# Nanobody mutations against a Burkholderiales DUF2158 domain-containing protein

Target sequence: MAIKLAVGDVVELKSGGPLLTVVKDRVEQGSKFVQVAWFDGAAVLKQEVLPKDSLQVKGVKPSPEGAAVPTAE

Starting nanobody, numbered sequentially: QVQLQESGGGLVQAGGSLRLSCAVSGSSFRILPMGWYRQAPGKQREFVASIFSNGLTRYRDSVKGRFTISRDNAKNTVYLQMNSLKPEDTAVYYCNALVLDYDDGDEVYTYWGQGTQVTVSS

Here is the predicted structure of the unmutated complex.
């Protein structure tokens, strides 16, 4: 099962690196990608579109009760 | 438009405490990570602390155990509790936020406050 990521999730590359925030979970590159953002060492905003499979979640994700995206069908 | 306003700076003796606040105002936005940076005269701006949407925090090593960042999402406000202040903590403190702007195609922007002066005397 591919990792589920939502806007606001905190992630890092599986290879390590800074903490990243998911800023878009629907990107033109397809459903296997997300856009993330972070500040570099000079406090400059950086953004990248990365494969979900390259990322791992850090910390506690919002509880299902707090998640606002219903998927019932 | 989104605006950030710092408050709580001032003059304090070494060993003292201050609490900085940074309120985010505006309409139709979502705040993602927020943080504090500082700049002393003749030095480059440096990271102090950050707090992420999920409550994770990060600190500059020199302030760990003395400073605590927290956020109140209902008030769109981040706080920096600064304890055991030292003269080397003297700087202008800036807050920033990464903000998702729903009125601008869900674009992401960085906003910075104007800064608040913290002066720690020996």
């Amino acid at each position: 099962m591919a990792i589920k990521l939502a806007v606001g999730d905190v992630v890092e590359l599986k290879s390590g690196g800074p903490l990243l925030t998911v800023v878009k979970d629907r990107v033109e590159q397809g459903s296997k990608f997300v856009q993330v953002a972070w500040f570099d060492g000079a406090a400059v905003l950086k953004q990248e579109v990365l494969p979900k499979d390259s990322l791992q979640v850090k910390g506690v994700k919002p509880s299902p009760e707090g998640a606002a995206v219903p998927t019932a069908e | 438009q989104v605006q950030l306003q710092e408050s709580g700076g001032g003059l304090v003796q070494a060993g003292g405490s201050l609490r900085l606040s940074c309120a985010v105002s505006g309409s139709s936005f979502r705040i993602l990570p927020m943080g504090w940076y500082r700049q002393a005269p003749g030095k480059q701006r440096e990271f102090v602390a950050s707090i992420f949407s999920n409550g994770l925090t990060r600190y500059r090593d020199s302030v760990k155990g003395r400073f605590t960042i927290s956020r109140d999402n209902a008030k769109n406000t981040v706080y920096l509790q600064m304890n055991s202040l030292k003269p080397e903590d003297t700087a202008v403190y800036y807050c920033n936020a990464l903000v998702l702007d729903y009125d601008d195609g869900d674009e992401v922007y960085t906003y910075w406050g104007q800064g608040t002066q913290v002066t720690v005397s020996s």

All structures and binding effects here were predicted by computer, and none was measured.

## CDR2 and CDR3 at the target surface

The first candidate was F52W, in CDR2, where the binder's phenylalanine packed against target V10 and L19. Predicted affinity worsened sharply. Tryptophan kept both contacts and added a hydrogen bond to target T21, but the pose shifted, suggesting that the larger ring did not fit the original arrangement.

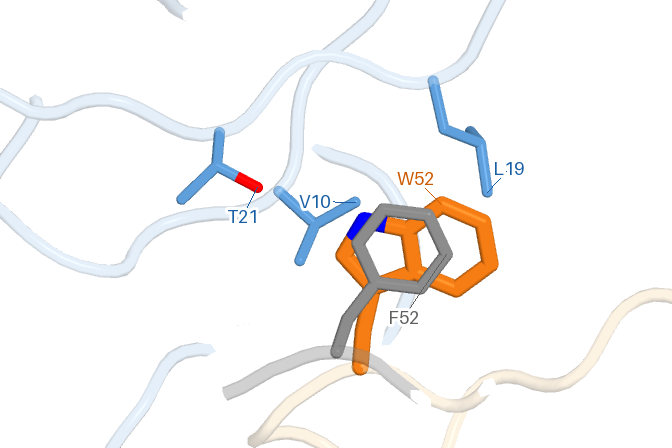
F52W near target V10, L19 and T21, with the old side chain gray, the new one orange and target residues blue. Only one of the repeated predictions is pictured each time, with dashes for its possible hydrogen bonds; the discussion ignores those that don't recur across predictions.

V108A shortened a CDR3 side chain resting on target V23. It was predicted to be a neutral change and was not retained. Alanine still reached V23, and binder E107 gained a salt bridge with target K24. Valine's extra bulk seemed dispensable.

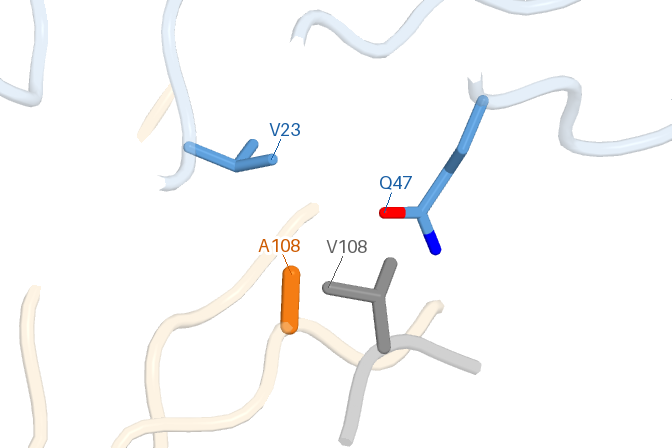
V108A beside target V23 and Q47.

## CDR1 and its neighbours

L32V, F52L and R58K came together. Binder L32 had touched target T21, F52 had covered V10 and L19, and R58 had lain against L19. The variant lost much of its predicted affinity, and no reliable pose emerged. Shrinking two hydrophobic side chains may have loosened the fit, though no single mutation could be blamed.

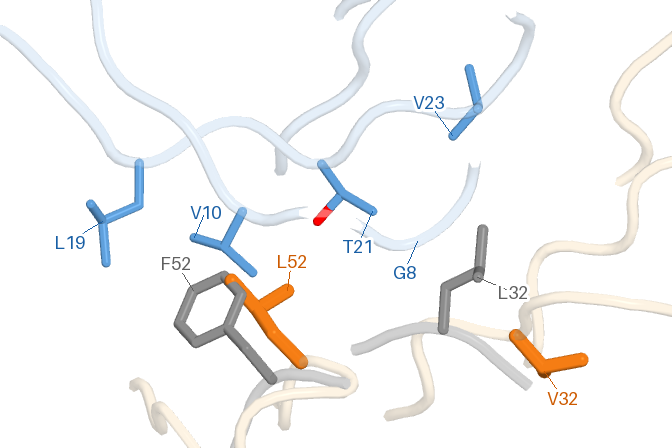
F52L and L32V around target V10, L19, T21 and V23.

P33L replaced a CDR1 proline that leaned on target T21. With leucine there, predicted affinity rose, and this candidate became the current lead. L33 packed against target F39 instead, probably because its longer hydrocarbon side chain could reach the aromatic ring.

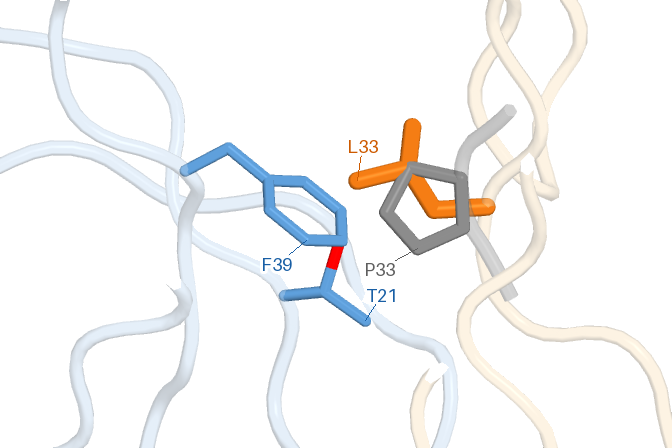
P33L with target T21 and F39.

The next candidate combined S28I, N54M and L98I. Binder S28 had no regular partner, N54 touched target V10 and hydrogen-bonded to the K58 backbone, and L98 packed on target F39 and L45. The variant appeared to fall far short of the current lead in predicted binding. Its placement was uncertain, so lost hydrogen bonding at 54 and altered branching at 98 remained only possible causes.

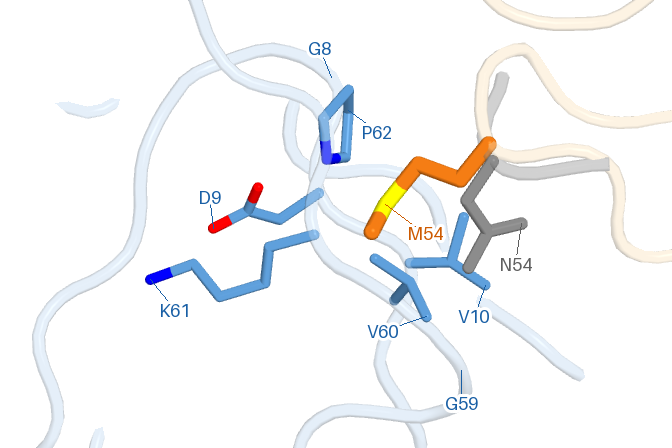
N54M, laid onto the earlier pose, near target V10, G59, V60 and P62.

L32I changed a CDR1 leucine that now contacted both target T21 and V23. Computed binding strength was far lower than for the current lead. Isoleucine kept only T21, and the pose moved. Since the two residues are the same size, branching next to the backbone was the likely problem, a feature shared by the earlier valine.

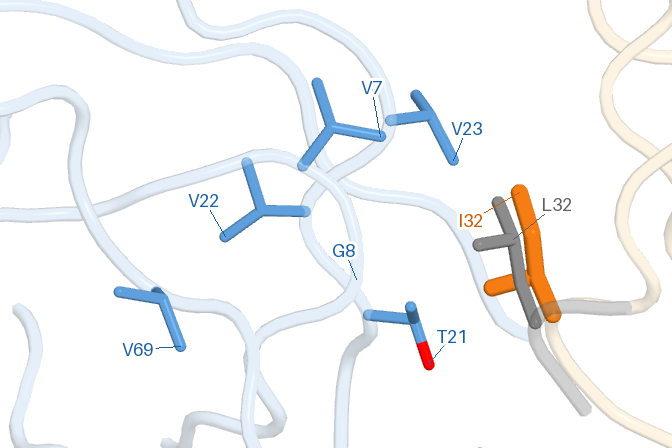
L32I among target V7, T21 and V23.

S28L altered a CDR1 serine with no steady target contact. Predicted affinity was maintained, and the current lead stayed. Leucine found no lasting partner either, so its added hydrophobic surface apparently went unused.

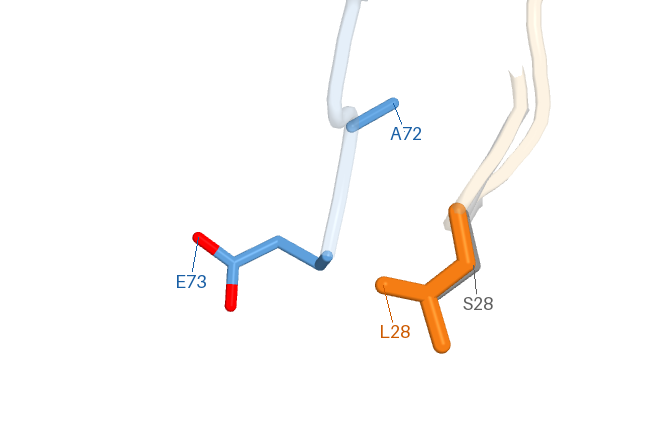
S28L with target A72 and E73.

R30G, S53G and R58H were tried together. Binder R30 and S53 had hydrogen-bonded to the backbones of target V7 and G8, respectively, while R58 touched target L19. The prediction was a major setback, with no dependable pose. Two glycines at once may have both stripped away contacts and made the loops too flexible.

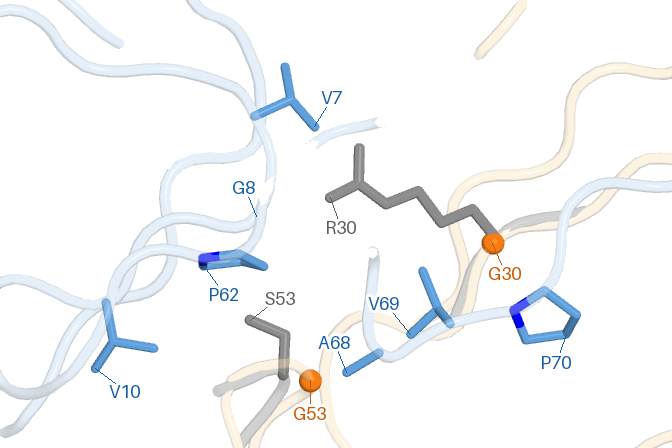
S53G and R30G, laid onto the earlier pose, near target V7, G8 and V10.

## CDR3 beside target F39

T110A trimmed a CDR3 threonine that touched target F39. The variant gained predicted affinity and became the current lead, carrying P33L with it. In a shifted pose, alanine contacted both target F39 and L45, and binder L98 reached target A37. Removing a branched, partly polar side chain probably let these hydrophobic surfaces settle closer, although binder R58 also came near the similarly charged target K58.

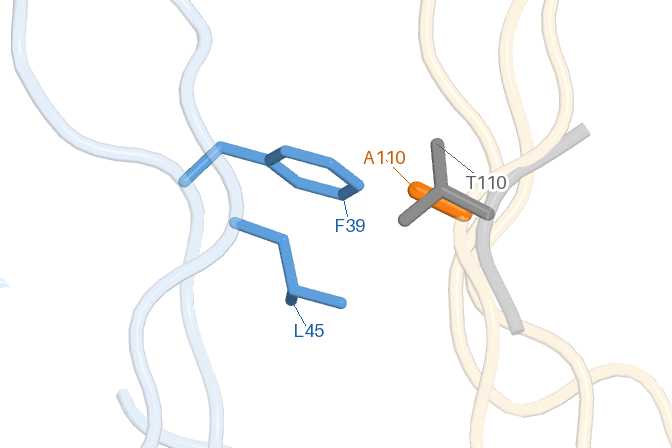
T110A against target F39 and L45.

## The CDR loops and the target's K58 region

One candidate joined L56M, R58G and V108P. Binder L56 had packed on target K58, R58 on target L19 and V108 on target V23. Predicted affinity held, and the mutations were not kept. Methionine and proline preserved their positions' contacts, while glycine gave up L19 but removed the charge near K58. The pose shifted, and binder L32 picked up target V7 and V23, so gains and losses may have cancelled.

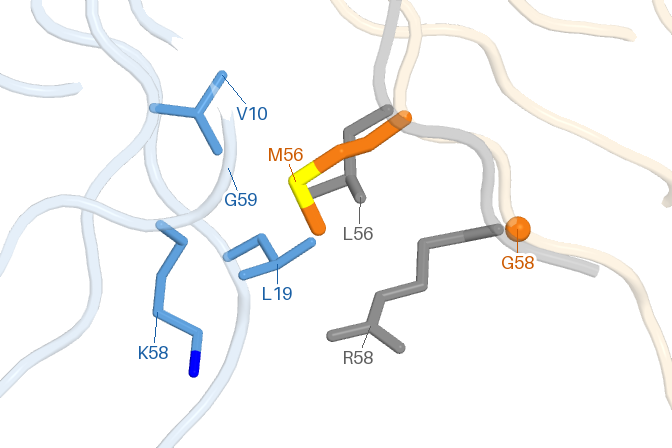
L56M and R58G near target V10, L19, K58 and G59.

I31L, L33H and L100Y followed. Binder I31 had no consistent contact, L33 lay on target F39, and L100 only grazed target V7. In the prediction, this variant bound far more weakly than the current lead and could not be placed with confidence. Polar histidine may have suited F39 poorly, or tyrosine may have crowded the interface.

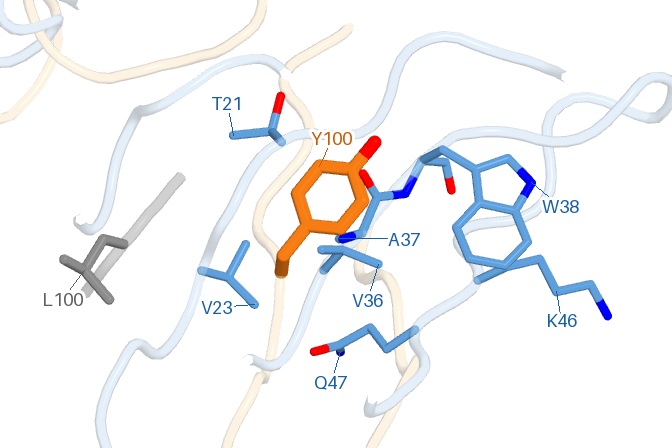
L100Y, laid onto the earlier pose, near target T21, V23, A37 and Q47.

N54D, L56R and V108I made up the next candidate. Binder N54 had touched target V10 and P62 and hydrogen-bonded to the backbones of K58 and V60. Binder L56 rested on target K58, and V108 on target V23. Predicted binding strength was lower than for the current lead. Aspartate, which lacks asparagine's hydrogen-bond donor, kept only V10. Arginine reached V10 and bonded to the K58 backbone, but put a positive charge beside that lysine. Isoleucine added target Q47, while binder L98 lost target A37 as the pose moved. The losses plausibly outweighed the additions.

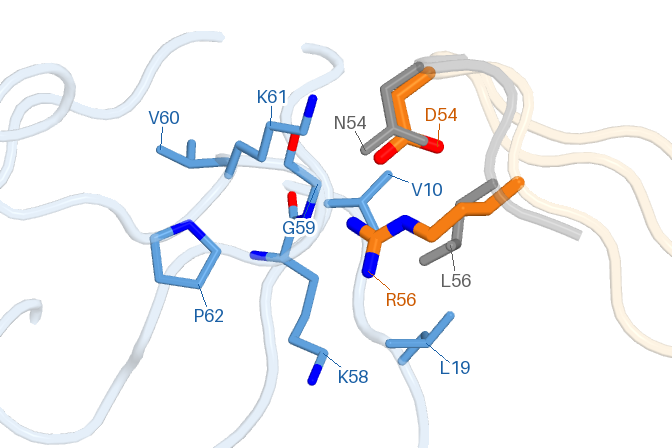
N54D and L56R around target V10, K58, V60 and P62.

F29Y, F52V and L56I were then combined. Binder F29 had no stable partner, F52 spanned target V10 and L19, and L56 touched target K58. Computed affinity worsened greatly. The pose changed, with tyrosine still unengaged, isoleucine touching target K58 and G59, and valine reaching only V10. Losing L19 was a plausible cause, though it was not isolated.

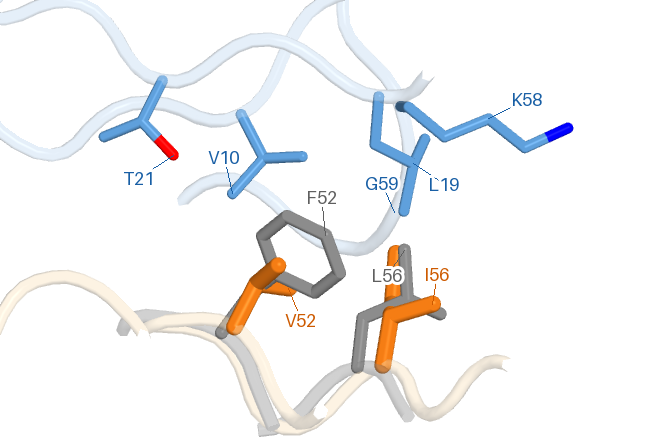
L56I and F52V with target V10, L19, K58 and G59.

Another candidate carried S53D, L56E and N96G. Binder S53 had bonded to the target G8 backbone, L56 had packed on target K58, and N96 on target F39. The result was a large predicted setback. In the altered pose, aspartate merely brushed G8, and glutamate hardly met K58 or G59 despite the lysine's opposite charge. Glycine lost F39, which binder W112 now touched. Weaker contact at all three sites probably contributed.

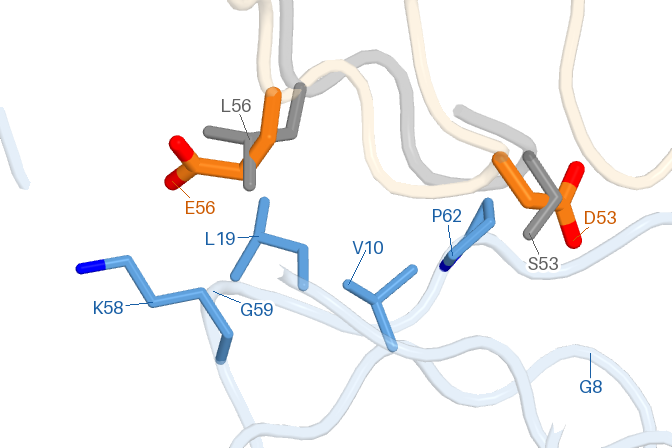
L56E and S53D near target G8, K58 and G59.

L32I returned alongside S53N and N54Y. Binder L32 had touched target T21, S53 had bonded to the G8 backbone, and N54 had held target V10, K58, V60 and P62. This variant suffered a steep loss of predicted affinity. The pose shifted, though positions 32 and 53 kept their contacts. Tyrosine packed on target V60 and P62 and hydrogen-bonded to D9, but lost V10 and both backbone bonds. L32I had been damaging alone, so the other mutations' share was unclear.

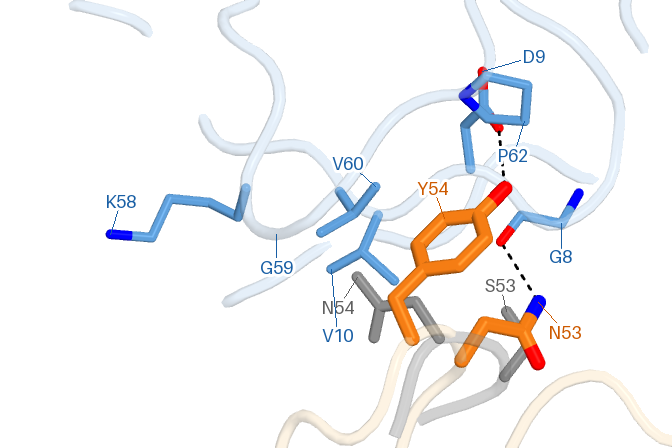
N54Y and S53N near target G8, D9, V60 and P62.

S53V, T57I and V108P were introduced together. Binder S53 had its bond to the target G8 backbone, T57 had no steady contact, and V108 sat on target V23. Predicted affinity rose, making this the current lead. Valine packed against G8 instead of bonding to it, plausibly because glycine leaves room for close approach. Isoleucine stayed unengaged, and proline kept V23. Binder L32 regained target V23, and binder R58 was no longer close to target K58. No mutation could be credited individually.

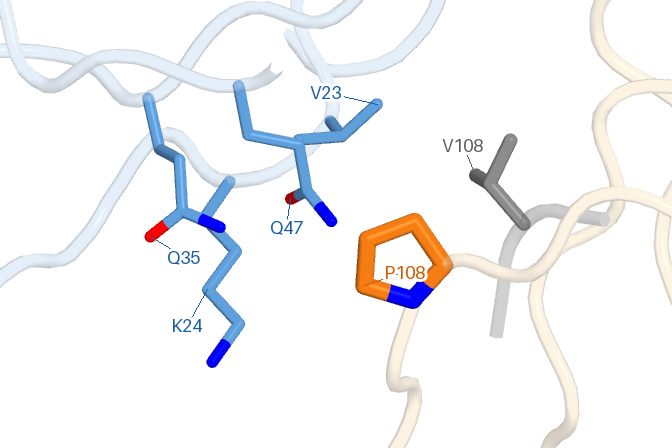
V108P beside target V23, K24, Q35 and Q47.

## What the target favors

The best design carried P33L, S53V, T57I, V108P and T110A. It had a confidently modelled interface and far better predicted binding than the starting nanobody.

Final sequence: QVQLQESGGGLVQAGGSLRLSCAVSGSSFRILLMGWYRQAPGKQREFVASIFVNGLIRYRDSVKGRFTISRDNAKNTVYLQMNSLKPEDTAVYYCNALVLDYDDGDEPYAYWGQGTQVTVSS

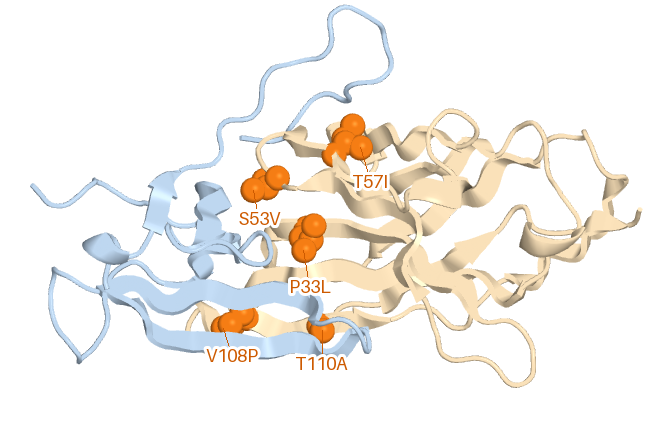
The final complex, with the target pale blue, the binder pale orange and side chains that differ from the start as orange spheres.

The predictions favor closely fitted, largely hydrophobic contacts across the target's strands. Around target F39 and L45, they favor leucine at binder position 33 and a small alanine at 110, supported by binder N96 and L98. Binder Y37 and W112 cover target A43. Leucine is preferred at 32, against target V7, T21 and V23, and phenylalanine at 52, against target V10 and L19.

Position 108 accepts alanine, valine or proline over target V23, next to the salt bridge from binder E107 to target K24. Valine at 53 fits against target G8, and asparagine at 54 seems worth keeping, although both were assessed only through combined mutations.

The predictions argue against isoleucine at 32 and tryptophan at 52. With less certainty, they also discourage smaller side chains at 32 or 52, charged ones at 53, 54 or 56, and glycines that remove contacts at 30, 53 or 96.